Shaping a nanobody against a ferritin-like protein

The target is a ferritin-like domain-containing protein from an Actinomycetota bacterium, possibly just one domain of it. All structures and effects on binding described here come from a predictive model, and none from a laboratory test.

Target sequence: MSTAIQAALAGEYAAIYAYGRAGGRLTADQDVALLHLSVHRTVRDTLRQWLLDDDEQPAPPAAAYTLPGPVNSDRQARELLALVELRLIPLYTELIAEQFEEPQRRRRAVREVRDCALRAQSWGAPGQAFPWPTDLAAPSAPS

Starting nanobody: DVQLVESGGGLVQPGGSLRLSCAASESISGTILMAWYRQGPGEQRELVAVILNGGITVYADSVKGRFTISRDNAKNMVYLLMSNLRPEDTAVYYCNREGQPPWGQGTQVTVSS

This is the structural model for those sequences.
């Protein structure tokens, strides 16, 4: 059972949802948000394939997610996008540790840590401490 | 394999400060990610802080505003400056390169009145 890959996958699902909610509130840089969204979709697909290669079933995304705060302005949108990127970093750090015998996966996860940090800075993050959740944004309670 | 030796732990009162040091046996200038972890009594090891070669840092919510990670590539050192320490910070603290074994022995931090 690949606990860290599933956690990172869940984090990518939440990031994709967050980009969808934030994109409509940005006053500029919508093209950047679309590029970042496309990266998260690619990483999601990569993580799903790693699970399938390990004969594991990728967990499905939730229908919706509870965001950590309101997204009613450009500033709030940028804060949300910075937050989701920073919250992915510990998930990929744990993935690196879990997959230490998989050098290609480890190298990819190291790149993801760096890229998440850089994307967070681009949205205005100053390198703050953030929660280390396994559930980056809680799924809405499905029936 | 890179050897990492942690030091600087000790007994400190709540509200106190400590600076942990981590000496690496090889150059860390090419290492993208250095981190501090901790493991409290009866707890699982948890990630505390991360620093990338470019200087970007990320912290666990439980330590934000109180802990500062830094690295000095020229000296092959990683540091954790801990301030306003609390009893729940009591743990063995480990320095680590990119989440990889082997883990060092760590350095004990005890926060007690």
């Amino acid at each position: 059972m690949s606990t860290a890959i599933q956690a990172a996958l869940a984090g990518e699902y939440a990031a994709i949802y967050a980009y969808g909610r934030a994109g409509g509130r940005l006053t500029a840089d919508q093209d950047v948000a679309l590029l970042h969204l496309s990266v998260h979709r690619t990483v999601r697909d990569t993580l799903r394939q790693w699970l399938l290669d390990d004969d594991e079933q990728p967990a499905p995304p939730a229908a919706a997610y509870t965001l950590p705060g309101p997204v009613n302005s450009d500033r709030q949108a940028r804060e949300l996008l910075a937050l989701v990127e920073l919250r992915l970093i510990p998930l990929y750090t744990e993935l690196i540790a879990e997959q230490f015998e998989e050098p290609q996966r480890r190298r990819r996860a190291v790149r993801e840590v760096r890229d998440c940090a850089l994307r967070a800075q681009s949205w205005g993050a100053p390198g703050q401490a953030f929660p280390w959740p396994t559930d980056l944004a809680a799924p809405s309670a499905p029936s | 394999d890179v050897q990492l030796v942690e030091s600087g732990g000790g007994l400190v009162q709540p509200g106190g400060s400590l600076r942990l040091s981590c000496a690496a046996s090889e150059s860390i200038s090419g290492t993208i990610l250095m981190a501090w972890y901790r493991q409290g009594p009866g707890e699982q090891r948890e990630l505390v802080a991360v620093i990338l070669n470019g200087g970007i840092t990320v912290y666990a919510d439980s330590v934000k505003g109180r802990f500062t990670i830094s690295r000095d590539n020229a000296k092959n050192m990683v540091y954790l400056l801990m301030s306003n320490l609390r009893p729940e910070d009591t743990a063995v603290y480990y320095c680590n390169r990119e989440g990889q074994p082997p883990w060092g022995q760590g350095t004990q931090v005890t926060v007690s009145s």

Residues are numbered sequentially along each chain, not by an antibody scheme. The nanobody starts out lying across a largely helical surface. In CDR1, I32 and L33 touch target V110 and V113. In CDR2, L52, I56 and V58 cover target V113, A117, Q121, I89 and W132, while Y59 forms a backbone hydrogen bond with target F130. Framework L47 meets target P90, T93 and W132, and CDR3 residues Q100 and P101 reach target R106 and F100. Each candidate is built from, and compared with, the best design so far, called the parent sequence.

Problem: What happens with L to F at position 33 and V to I at position 50?

Solution: The candidate outperforms the starting design in silico and becomes the parent sequence. L33 reached only target V113, whereas F33 spans T93, I96 and V113. In CDR2, I50 settles against target T93, which valine only grazed. Both larger side chains plausibly fill nonpolar space, though their contributions cannot be separated.

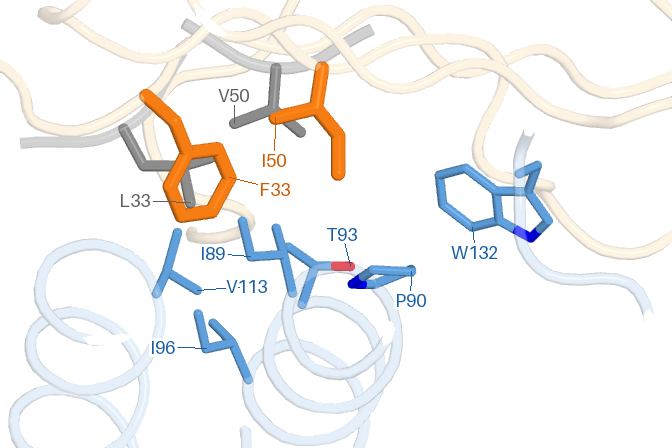
L to F at position 33 and V to I at position 50, old side chains gray and new ones orange, with target residues including T93, I96 and V113 in blue. Throughout, dashed lines are the polar contacts of just the one model drawn; the text goes by what most predictions agree on, which may be fewer bonds.

Problem: How does F to Y at position 33 fare with V to L at position 58?

Solution: It underperforms badly in silico, and the model cannot place it reliably. V58 had no stable contact to lose, while F33 sat on a mostly nonpolar patch that may not suit a hydroxyl. Either mutation could be responsible.

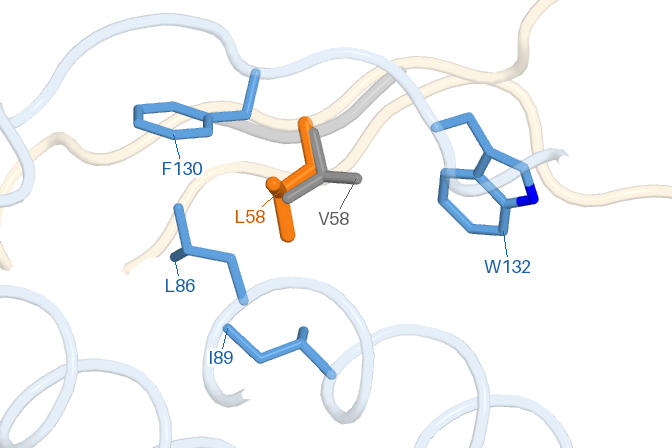
V to L at position 58, overlaid on the parent pose near target L86, I89 and W132.

Problem: What about F to L at position 33 and Q to E at position 100?

Solution: This pair underperforms by a wide margin in silico. The nanobody shifts, and L33 trades the phenylalanine's three target partners for V110. Q100 had touched target I96 and hydrogen-bonded to R106, but E100 lies against R107 instead. Nearby arginines are evidently no guarantee that an acid will help.

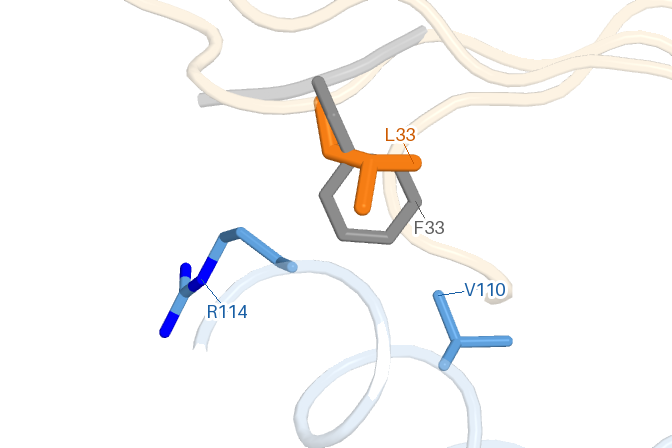
F to L at position 33 near target V110 and R114, with the old binder overlaid on the new pose.

Problem: And F to Y at position 33 with L to F at position 52?

Solution: In silico, the candidate greatly underperforms, with no dependable pose. L52 lay against target V113 and A117, and F33 also touched V113, so enlarging both may crowd that helix.

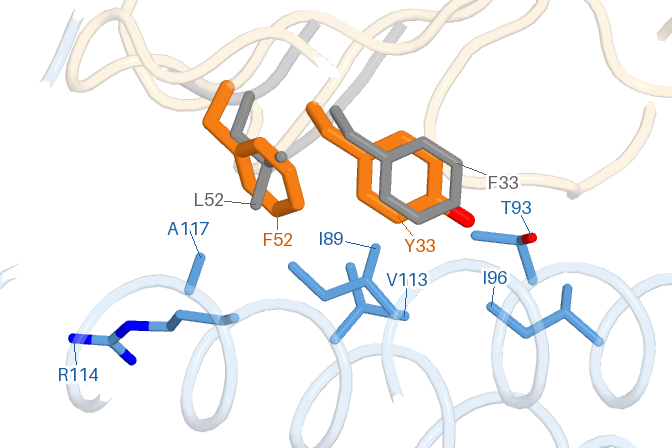
L to F at position 52 and F to Y at position 33, near target I96, V113 and A117.

Problem: What comes of L to Y at position 52 and G to I at position 55?

Solution: The result is severe underperformance in silico, and the placement is uncertain. Tyrosine may be too bulky beside target V113 and A117. G55 only brushed target G127 and Q128, but glycine can allow loop shapes that isoleucine resists.

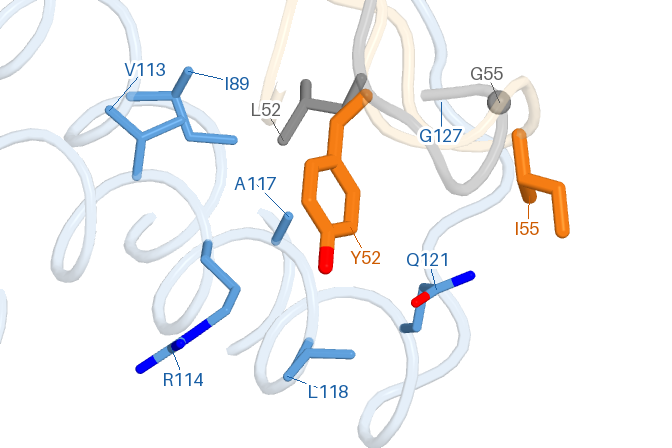
L to Y at position 52 and G to I at position 55, near target V113, A117 and G127.

Problem: How about F to S at position 33 and G to A at position 55?

Solution: The candidate heavily underperforms in silico and finds no convincing pose. Serine is probably too small and polar to cover target T93, I96 and V113, though losing the glycine could also matter.

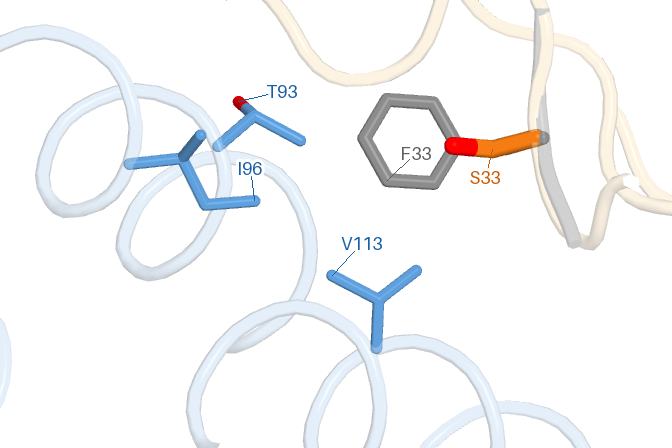
F to S at position 33, overlaid on the parent pose beside target T93, I96 and V113.

Problem: What does T to I at position 57 do?

Solution: It roughly ties in silico, so the parent sequence stays. This CDR2 threonine hydrogen-bonded to the backbone of target A129. Isoleucine instead leans on A129 and makes a backbone hydrogen bond with target F130, apparently an even trade.

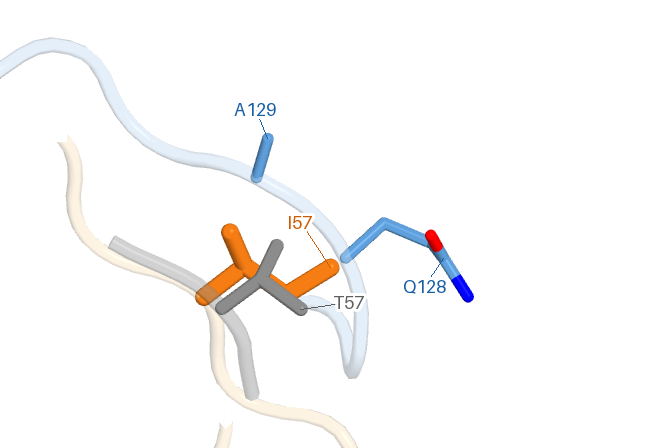
T to I at position 57 beside target Q128 and A129.

Problem: What about Q to Y at position 100?

Solution: Tyrosine outperforms glutamine in silico and is carried forward. It keeps contact with target I96 and R106 while giving up the hydrogen bond to R106, which suggests that a broad ring against these side chains is worth more. The pose also shifts, bringing F33 onto target V110, L52 from V113 to R114, and I56 onto L118.

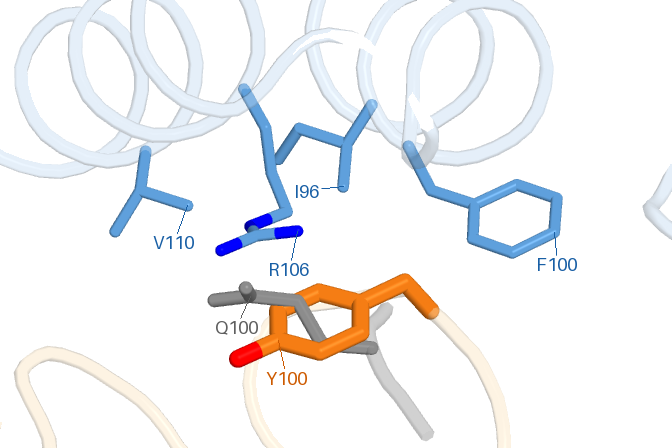
Q to Y at position 100 among target I96, F100 and R106.

Problem: How do Y to M at position 59 and E to L at position 98 fare?

Solution: Together they underperform sharply in silico, leaving no trustworthy pose. Y59 only skimmed the target loop from Q128 to F130, and CDR3 residue E98 rested on target V110. Leucine would seem to suit a valine neighbor, so the contacts do not explain the drop.

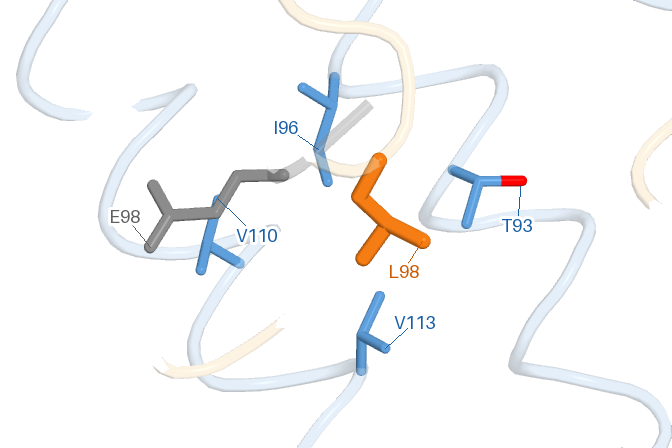
E to L at position 98, overlaid on the parent pose near target I96, V110 and V113.

Problem: What happens with Y to N at position 100?

Solution: Asparagine underperforms in silico. It hydrogen-bonds to target R106 but loses the ring's packing against I96 and R106, and the pose moves. Surface coverage again seems to count for more than that bond.

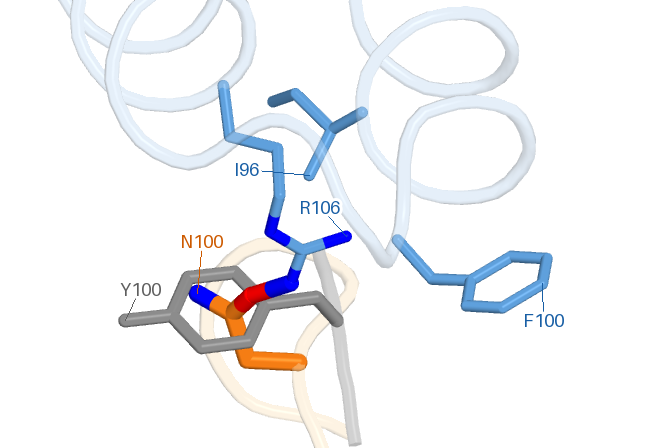
Y to N at position 100 near target I96, F100 and R106.

Problem: And I to T at position 32 with F to R at position 33?

Solution: The pair drastically underperforms in silico and cannot be positioned with confidence. I32 touched target V110 and R114, and F33 covered I96, V110 and V113. The mutations probably bring too much polarity to this greasy patch, including a positive charge near target R114.

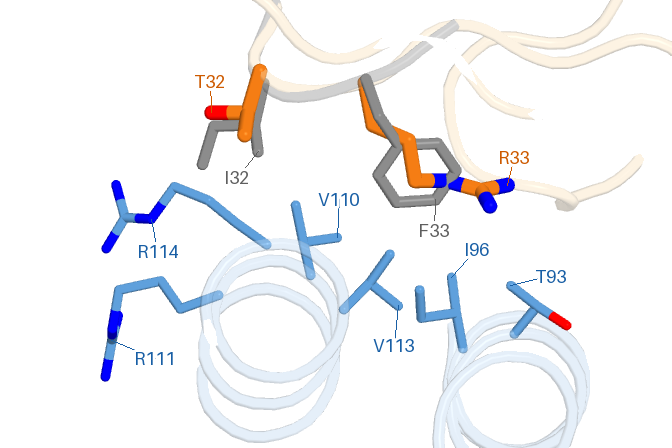
F to R at position 33 and I to T at position 32, overlaid on the parent pose near target V110, V113 and R114.

Problem: What comes of L to I at position 52 and E to I at position 98?

Solution: In silico this underperforms by a long way, without a settled pose. L52 touched target R114, and E98 touched V110. The contacts give no clear cause, though both candidates that replace E98 with a hydrophobic residue lose their pose.

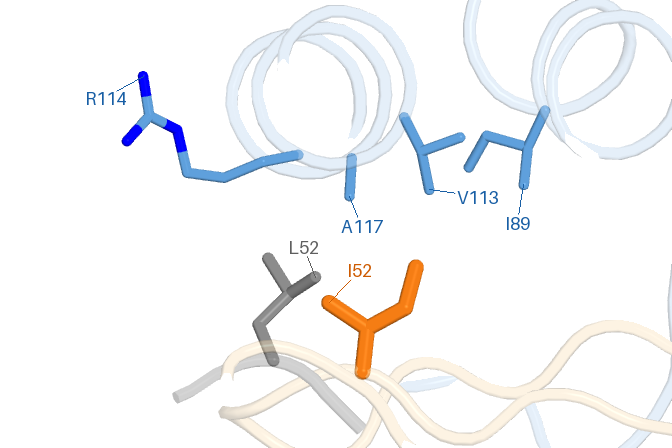
L to I at position 52 near target V113, R114 and A117.

Problem: How about L to V at position 52 and Y to F at position 59?

Solution: This candidate outperforms the parent sequence in silico and replaces it. Where L52 touched target R114, V52 nestles among I89, V113 and A117. The pose shifts, returning F33 and L47 to target T93 and bringing I50 against I89. F59, like the tyrosine, hardly meets the target. The shorter valine may allow closer seating, but neither mutation is tested alone.

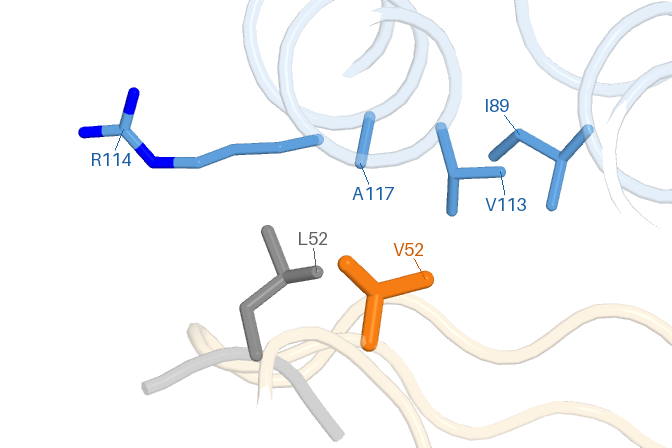
L to V at position 52 among target I89, V113 and A117.

Problem: What about I to Y at position 56 and Y to S at position 100?

Solution: The combination underperforms steeply in silico. Y56 keeps target A117 and Q121 but exchanges L86 for G127. Serine only grazes target I96 and R106, where Y100 covered both as well as target F100. The pose shifts and I50 loses target I89, P90 and T93, so the damage seems to spread across the interface.

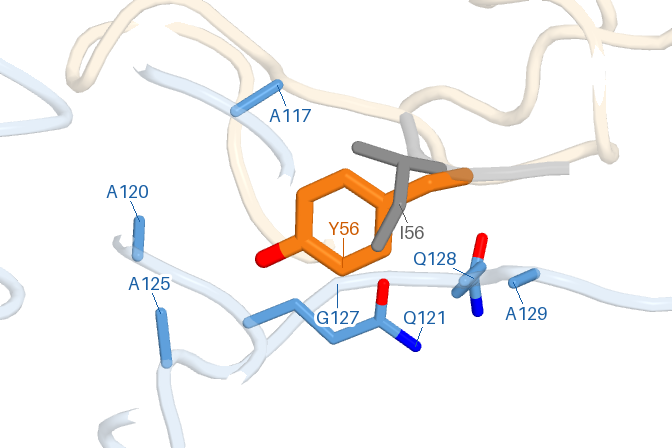
I to Y at position 56 near target A117, Q121 and G127, with the old binder overlaid on the new pose.

Problem: What does Y to R at position 100 do?

Solution: Arginine underperforms tyrosine in silico. The packing against target I96, F100 and R106 disappears, and a positive charge now sits close to R106, where it is likely repelled.

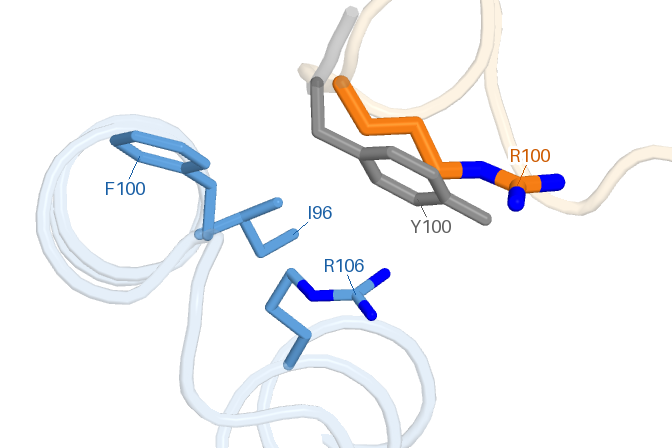
Y to R at position 100 beside target I96, F100 and R106.

Problem: How does F to L at position 33 fare with Y to Q at position 100?

Solution: Restoring these two starting residues underperforms in silico. In a shifted pose, L33 keeps target T93 and V113 but misses I96, and Q100 only brushes R106. Both rings had touched target I96, so uncovering it may be part of the cost.

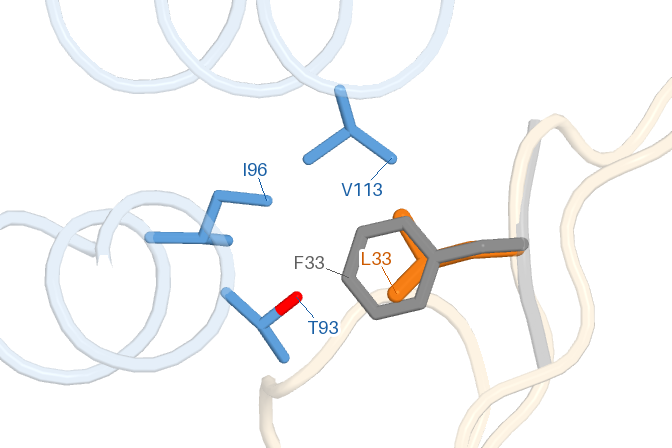
F to L at position 33 near target T93, I96 and V113, with the old binder overlaid on the new pose.

Problem: What happens with F to Y at position 33 and I to V at position 56?

Solution: The candidate falls far behind, underperforming in silico. Y33 keeps the phenylalanine's target partners, but V56 no longer reaches target L86. G54 loses its backbone hydrogen bond to target Q121, L47 leaves T93, and Y100 leaves I96. Either the hydroxyl or the shorter side chain could be loosening the fit.

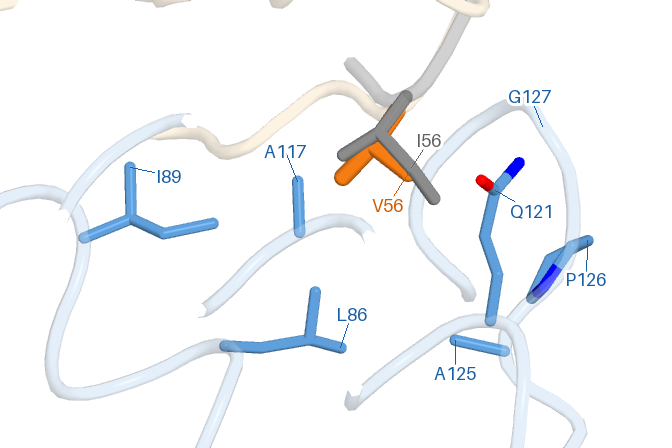
I to V at position 56 near target L86, A117 and Q121.

The best design overall carries F33, I50, V52, F59 and Y100. It far outperforms the starting nanobody in silico, and its interface is predicted with confidence.

Final nanobody: DVQLVESGGGLVQPGGSLRLSCAASESISGTIFMAWYRQGPGEQRELVAIIVNGGITVFADSVKGRFTISRDNAKNMVYLLMSNLRPEDTAVYYCNREGYPPWGQGTQVTVSS

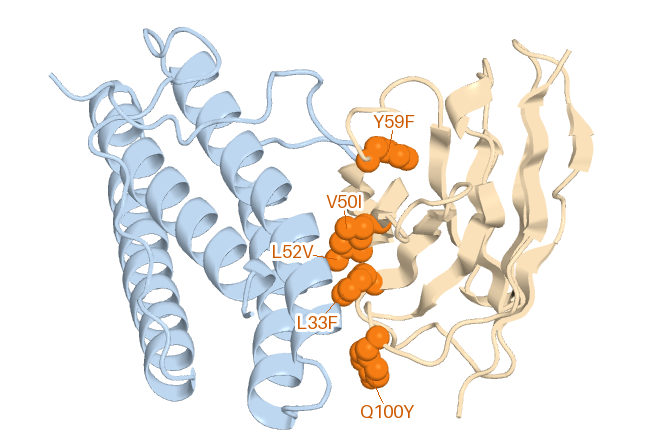
The final complex, with the target pale blue, the binder pale orange and side chains that differ from the start as orange spheres.

For this target, the predictions favor close, mostly nonpolar coverage of the helices. On the binder, that means phenylalanine at 33 over target T93, I96 and V113, and tyrosine at 100 against target I96, F100 and R106. Aliphatic residues fill out the surface: L47, I50 and V58 around target P90, a compact V52 among target I89, V113 and A117, and I56 reaching target L86. The best design also retains I32 and E98 on target V110, and the backbone hydrogen bond from G54 to target Q121.

The clearest things to avoid, in these predictions, are a short polar side chain or a positive charge at position 100. Replacing F33, putting a ring at 52 or 56, and changing G55 or E98 also look unfavorable, although each is seen only alongside another mutation.